Exploring a minibinder's interface with a Gordonibacter DNA methylase

The starting design is a 67-residue minibinder with three helices. It lays its first and third helices across a largely hydrophobic surface of a DNA methylase from Gordonibacter sp., while its short tail follows a target loop. All structures and effects described here come from computer models, and none has been checked in the lab.

The target, possibly one domain of the enzyme: MAQKFDVISELYDRACLEIITDPVKWQSFLQTAGRNFKLRFDEQFLLFIQRPDATAVLEIERWNETFERWVNKGAKGIAVFESANRSRQRLIHYFDISDTHESSHSRPVPIWNMKPEYETTVIEALKKCFR

The starting binder: SIEESMLEFILSQLEGLVEFFDSPDDEESQPIKDMLEELIDAAKKGKISIRELLRKFAEIFAKLFRD

Computed backbone of the complex, before any changes:
Amino acid sequence: MAQKFDVISELYDRACLEIITDPVKWQSFLQTAGRNFKLRFDEQFLLFIQRPDATAVLEIERWNETFERWVNKGAKGIAVFESANRSRQRLIHYFDISDTHESSHSRPVPIWNMKPEYETTVIEALKKCFR
Amino acid sequence: SIEESMLEFILSQLEGLVEFFDSPDDEESQPIKDMLEELIDAAKKGKISIRELLRKFAEIFAKLFRD
Repeated sequence: MAQKFDVISELYDRACLEIITDPVKWQSFLQTAGRNFKLRFDEQFLLFIQRPDATAVLEIERWNETFERWVNKGAKGIAVFESANRSRQRLIHYFDISDTHESSHSRPVPIWNMKPEYETTVIEALKKCFR
Repeated sequence: SIEESMLEFILSQLEGLVEFFDSPDDEESQPIKDMLEELIDAAKKGKISIRELLRKFAEIFAKLFRD
């Protein structure tokens, strides 16, 4: 119970130190953070560790109510902190859109992509700076 | 030291992005370039922790993402 929160907290604290020692992880993290720019920074980090390819994440109730989408049976939630300061020592769970399915009344889900004019050249510029 | 290596890496990445946005034909990118230059200055002056530097870097990078 409290151990899951402690495990996630330790993971978050370690990820902040490890991400900048690996060029591939850093660039991947920036992509995850950019696609999910509306999340808090701590949520973006935990999302990256658990589901780096996530494109749109919400709690199950928000999937149901806002988009009329339903979380697939057996989908594993993405654990993030309820608050950035961890004051209540609670986790909440997001589900990525890829773990949901549509109904006949589903609404379109916004997906945030890098603007086309930046897509290839920015990534290449960052790769050159690593060498 | 390890902390110096981390800072040098982040500065290298920021400066690479600034160079990318140094095109005279893209006035829409000027605010992004300005934010990057301010962050570089803060990092060089030692007025920002590594964690805060990463947070601000990610925030600026996210401005490349929109519909």

The binder's first helix covers the target's Ile20, Trp26 and the helical stretch from Tyr118 to Phe130. Its third helix shares some of that surface and reaches the target's Leu30 and Phe41. At the binder's far end, backbone hydrogen bonds link it to target Asn113 and Lys115.

The first mutant changes arginine 51 to methionine in the third helix, where the arginine rests against the target's Cys16. This is predicted to improve binding, and the mutant becomes the running best. Met51 only grazes target Ile20 and Phe41, while target Trp26 gains a contact with binder Ile10 and loses its hydrogen bond to binder Gln13. An uncharged side chain may better suit this greasy patch.

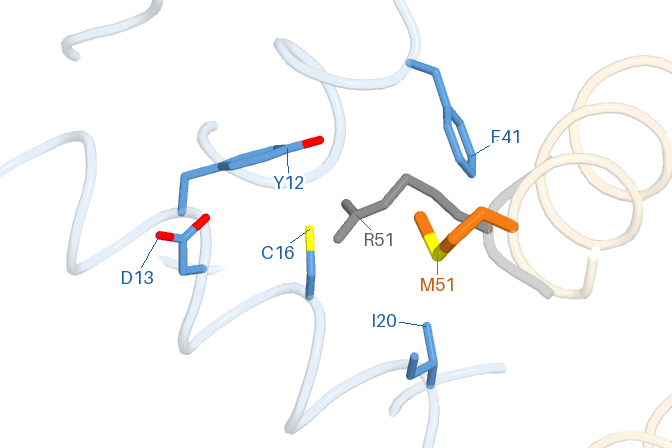
Arginine 51 to methionine near target Cys16, Ile20 and Phe41, with the old side chain gray, the new one orange and target residues blue. Only one of the repeated predictions is pictured each time, with dashes for its possible hydrogen bonds; the discussion ignores those that don't recur across predictions.

Next come two mutations together, phenylalanine 20 to leucine and phenylalanine 61 to methionine. Phe20, in the first helix, touches target Tyr118, Thr121 and Val122; Phe61, in the third, touches target Leu30, Met114 and Leu126. Predicted affinity is far lower, and the binder cannot be placed reliably. Losing aromatic bulk may be the cause, though neither mutation can be singled out.

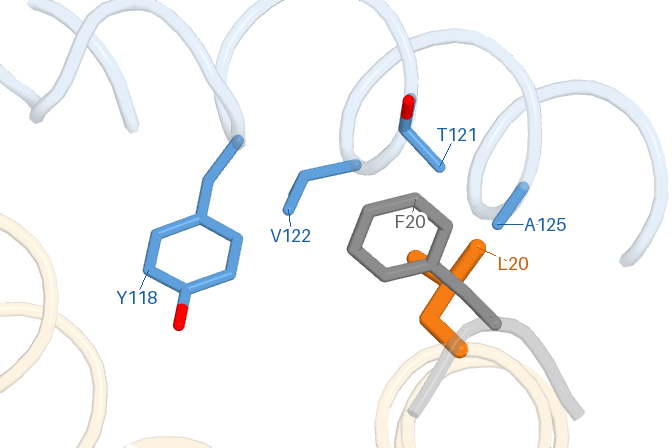
Phenylalanine 20 to leucine, beside target Tyr118, Thr121 and Val122.

Isoleucine 2 to valine trims a residue near the binder's start that only brushes target Thr21. It is predicted to be harmless, but brings no clear gain and is not kept. Val2 has no lasting target contact, suggesting that this position contributes little.

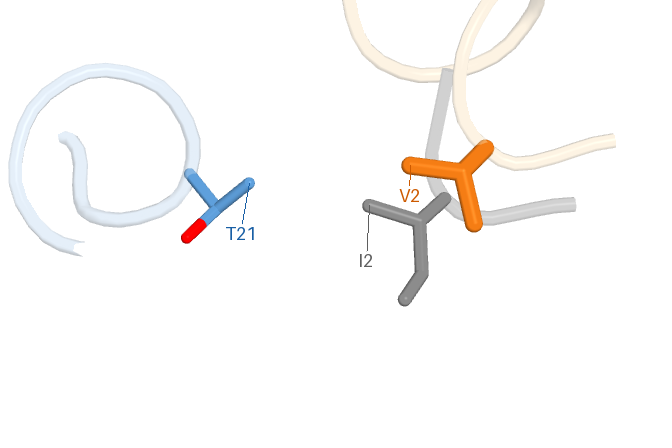
Isoleucine 2 to valine, near target Thr21.

In the tail, phenylalanine 65 to alanine removes a ring that lies against target Gly34, Arg35, Asn113 and Met114. The mutation is predicted to be very harmful. No dependable bound arrangement emerges, perhaps because a methyl group cannot bridge these two stretches of the target.

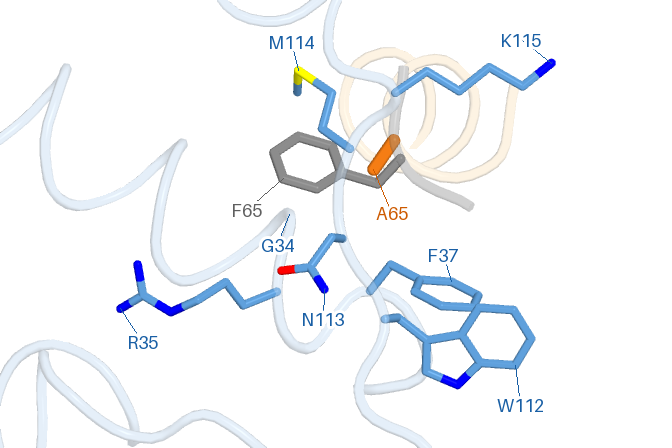
Phenylalanine 65 to alanine, among target Gly34, Arg35, Asn113 and Met114.

Phenylalanine 65 to isoleucine offers those same target residues a branched hydrophobic side chain. Predicted affinity falls far below that of the running best, and the binder's placement is uncertain. With alanine, this suggests that greasiness alone is insufficient and that the ring's size or flatness matters.

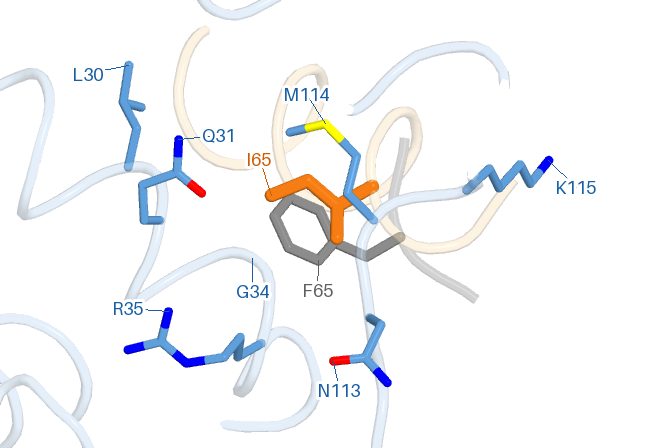
Phenylalanine 65 to isoleucine, overlaid on the earlier pose near target Gly34, Arg35 and Met114.

Glutamine 13 to histidine puts a polar ring in the first helix, where the glutamine touches target Leu126. It is predicted to impair binding severely. Yet His13 hydrogen-bonds to target Trp26 and sits against it, as well as against target Leu126 and Cys129. These contacts do not explain the loss.

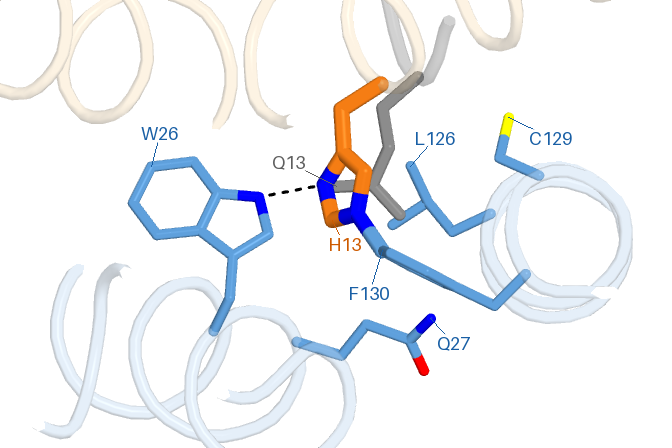
Glutamine 13 to histidine, with target Trp26, Leu126 and Cys129.

Phenylalanine 61 to alanine takes away the third-helix ring that meets target Leu30, Met114 and Leu126. The result is much lower predicted affinity, with no trustworthy model of the complex. Alanine probably leaves a gap in the hydrophobic middle of the interface.

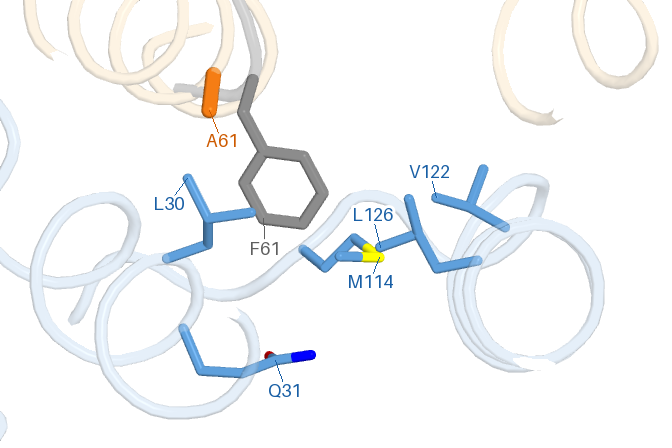
Phenylalanine 61 to alanine, overlaid on the earlier pose by target Leu30, Met114 and Leu126.

Another mutant pairs isoleucine 2 to leucine with leucine 64 to asparagine. Ile2 skims target Thr21, whereas Leu64, ending the third helix, touches target Tyr118 and Val122 and shares a backbone hydrogen bond with target Lys115. Together they are predicted to be very harmful, leaving the binder without a clear position. A polar amide at the hydrophobic site of Leu64 is the likelier cause, though it is not tested alone.

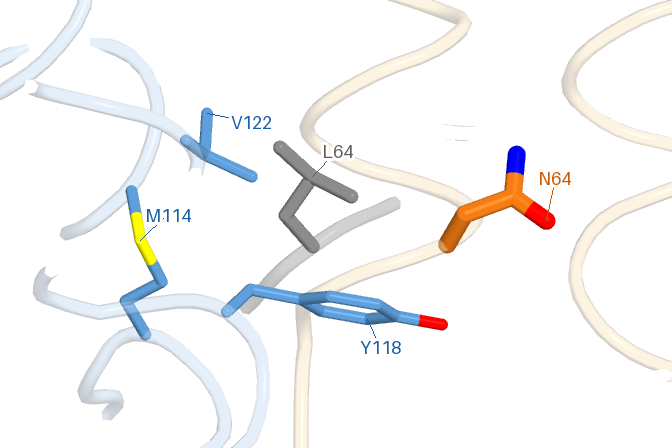
Leucine 64 to asparagine, overlaid on the earlier pose by target Met114, Tyr118 and Val122.

Phenylalanine 20 to methionine replaces the ring against target Tyr118, Thr121 and Val122 with a flexible chain. Predicted affinity is about the same, and the running best keeps phenylalanine. Met20 reaches the same partners, so an aromatic ring appears optional here.

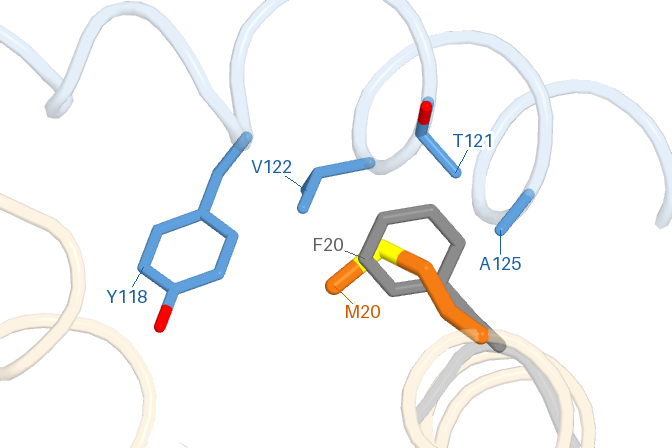
Phenylalanine 20 to methionine, beside target Tyr118, Thr121 and Val122.

At the tail's tip, aspartate 67 to asparagine neutralizes a side chain resting on target Trp112. This is predicted to be helpful and joins Met51 in the running best. Asn67 stays on the tryptophan, binder Gln13 regains its hydrogen bond to target Trp26, and binder Ala62 meets target Phe37. A neutral amide may be easier than a charge to shield from water against an aromatic ring.

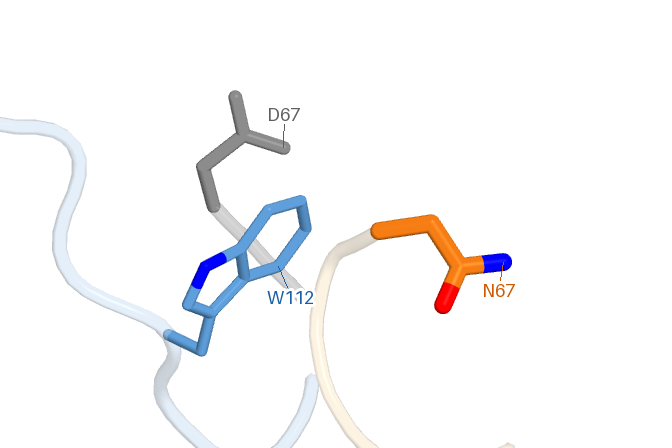
Aspartate 67 to asparagine by target Trp112, with the old binder overlaid on the new pose.

Next door, arginine 66 to glutamine alters a residue that touches target Lys115 and makes a backbone hydrogen bond with target Asn113. Predicted affinity is higher, so the mutation is carried forward. Gln66 makes the same contacts, which leaves the gain unexplained, although removing a positive charge beside the lysine could ease repulsion.

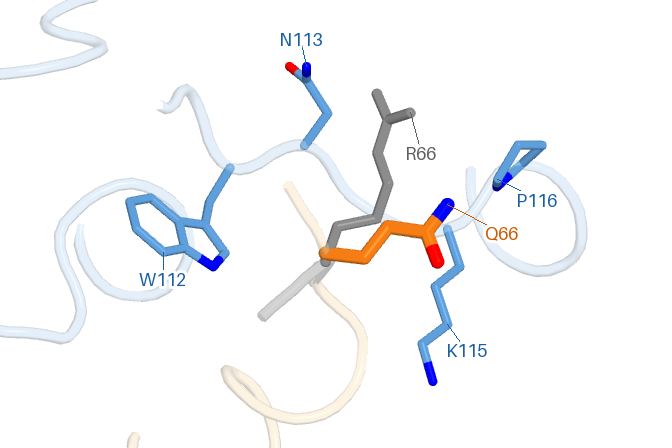
Arginine 66 to glutamine, alongside target Asn113 and Lys115.

Leucine 64 to tryptophan enlarges the side chain now nestled among target Met114, Tyr118 and Val122. The mutation is predicted to impair binding greatly, and no reliable pose is found. Tryptophan may be too bulky where asparagine may be too polar, pointing to a site for a medium-sized hydrophobic residue.

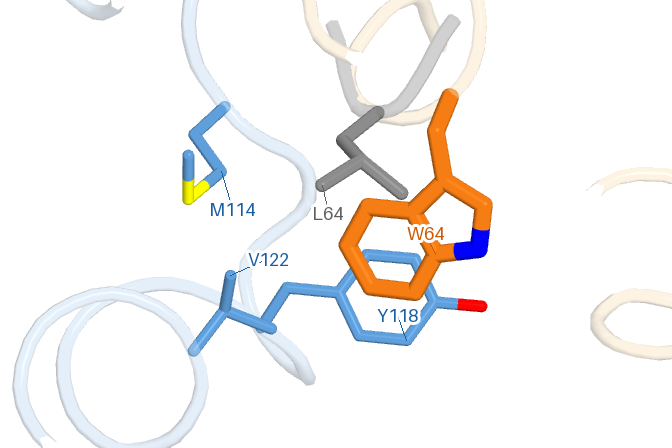
Leucine 64 to tryptophan, overlaid on the earlier pose by target Met114, Tyr118 and Val122.

Leucine 54 to isoleucine and alanine 62 to glycine both fall in the third helix. Leu54 touches target Ile20, Trp26 and Phe41, and Ala62 touches target Phe37. Predicted affinity is lower, and the pair is dropped. Ile54 retains its partners and adds target Phe45, while Gly62 hardly reaches target Gly34 and Phe37. Both replacements favor helices less than the originals, so either could contribute.

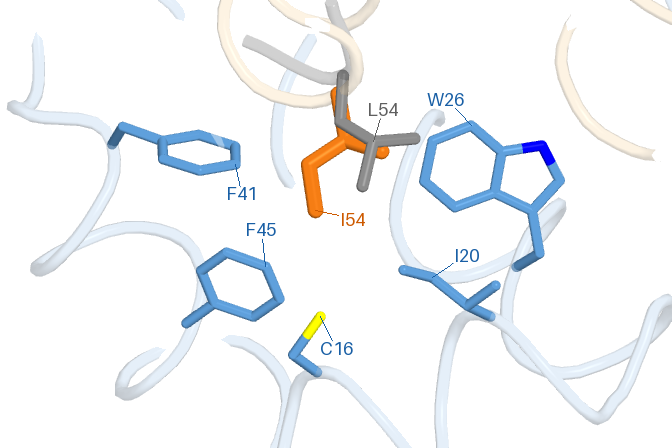
Leucine 54 to isoleucine, among target Ile20, Trp26, Phe41 and Phe45.

Leucine 17 to valine shortens a first-helix side chain that leans on target Leu126. It is predicted to be very harmful. Val17 still touches that leucine, but binder Phe57 loses target Leu30 and binder Ala58 loses target Phe41, even as other contacts form. The shorter, branched residue may change how the binder's helices sit together.

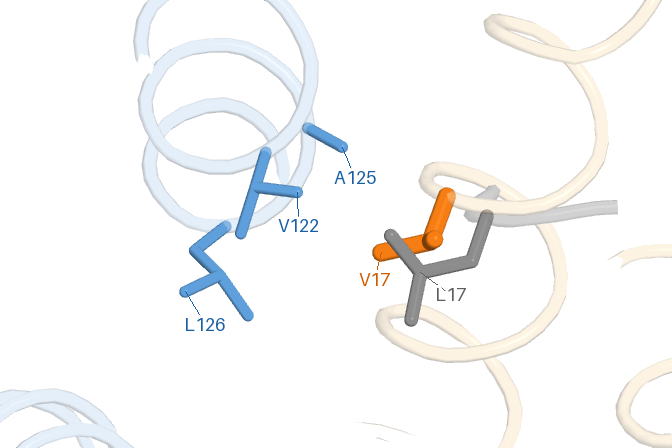
Leucine 17 to valine, near target Val122, Ala125 and Leu126.

Also in the first helix, phenylalanine 9 to leucine comes with serine 12 to lysine. Phe9 rests on target Pro23, and Ser12 just reaches target Arg131. The pair is predicted to improve binding, and both enter the running best. Leu9 touches target Pro23 and Phe130, while Lys12 lies against target Cys129 and hydrogen-bonds to its backbone. Binder Gln13 also gains a hydrogen bond to target Gln27. Lysine's reach and charge may suit the exposed carbonyls at the end of the target helix, but the credit cannot be divided.

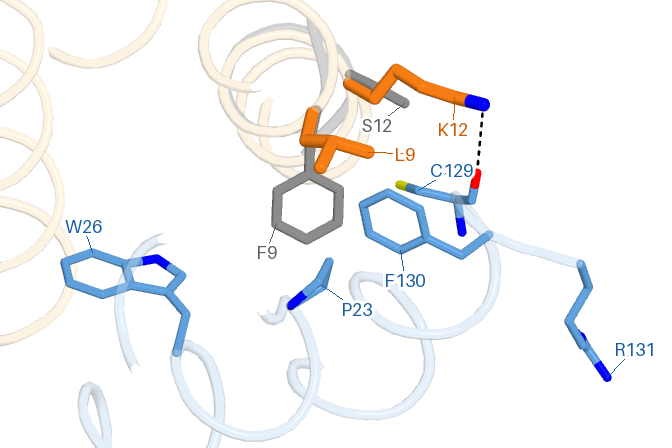
Phenylalanine 9 to leucine and serine 12 to lysine, with target Pro23, Cys129 and Phe130.

Leucine 54 to glycine removes the third-helix side chain that meets target Ile20, Trp26 and Phe41. Predicted affinity drops sharply. Gly54 keeps only a faint contact with target Phe41, and binder Lys12 loses its hydrogen bond to target Cys129. An empty hydrophobic patch and a floppier helix are both plausible causes.

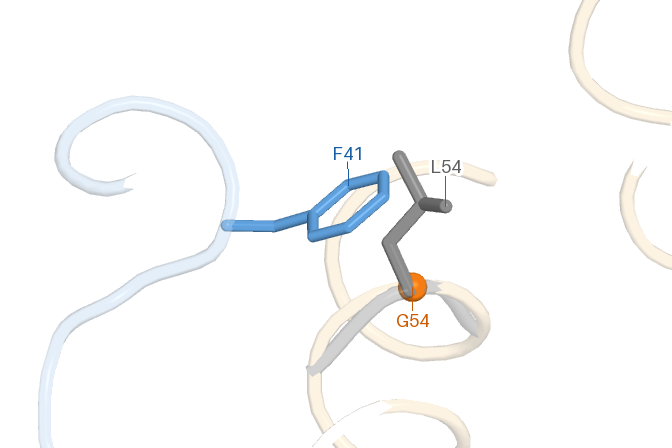
Leucine 54 to glycine near target Phe41, with the old binder overlaid on the new pose.

The best design overall carries Leu9, Lys12, Met51, Gln66 and Asn67, and its predicted affinity is far higher than that of the starting binder.

Its sequence: SIEESMLELILKQLEGLVEFFDSPDDEESQPIKDMLEELIDAAKKGKISIMELLRKFAEIFAKLFQN

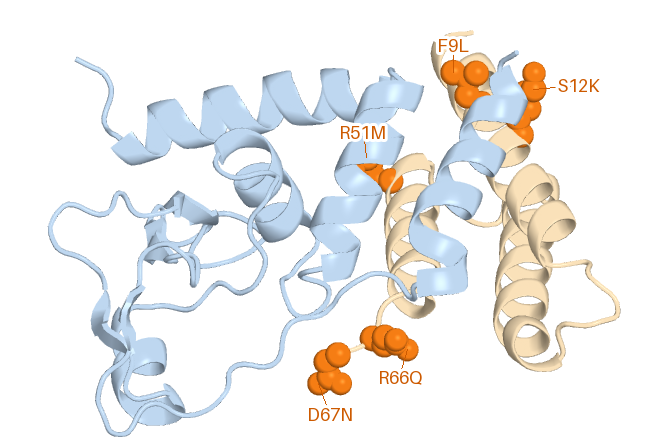
The whole final complex, with the target pale blue, the binder pale orange and side chains that differ from the start as orange spheres.

Against this target, the predictions favor a well-fitted hydrophobic face carried by binder positions 17, 54, 61, 64 and 65. That means leucine at 17 against target Leu126, at 54 against target Ile20, Trp26 and Phe41, and at 64 against target Tyr118 and Val122. Phenylalanine is preferred at 61, over target Leu30 and Met114, and at 65, between the target's helix and loop. Binder position 20 accepts phenylalanine or methionine.

Around that face, the predictions favor glutamine over histidine at binder position 13, methionine over arginine at 51, leucine at 9 together with lysine at 12, and neutral amides at 66 and 67, with the backbone hydrogen bonds to target Asn113 and Lys115 retained. They argue against shrinking the main hydrophobic side chains, putting glycine in the third helix, or making position 64 much bulkier or, probably, polar.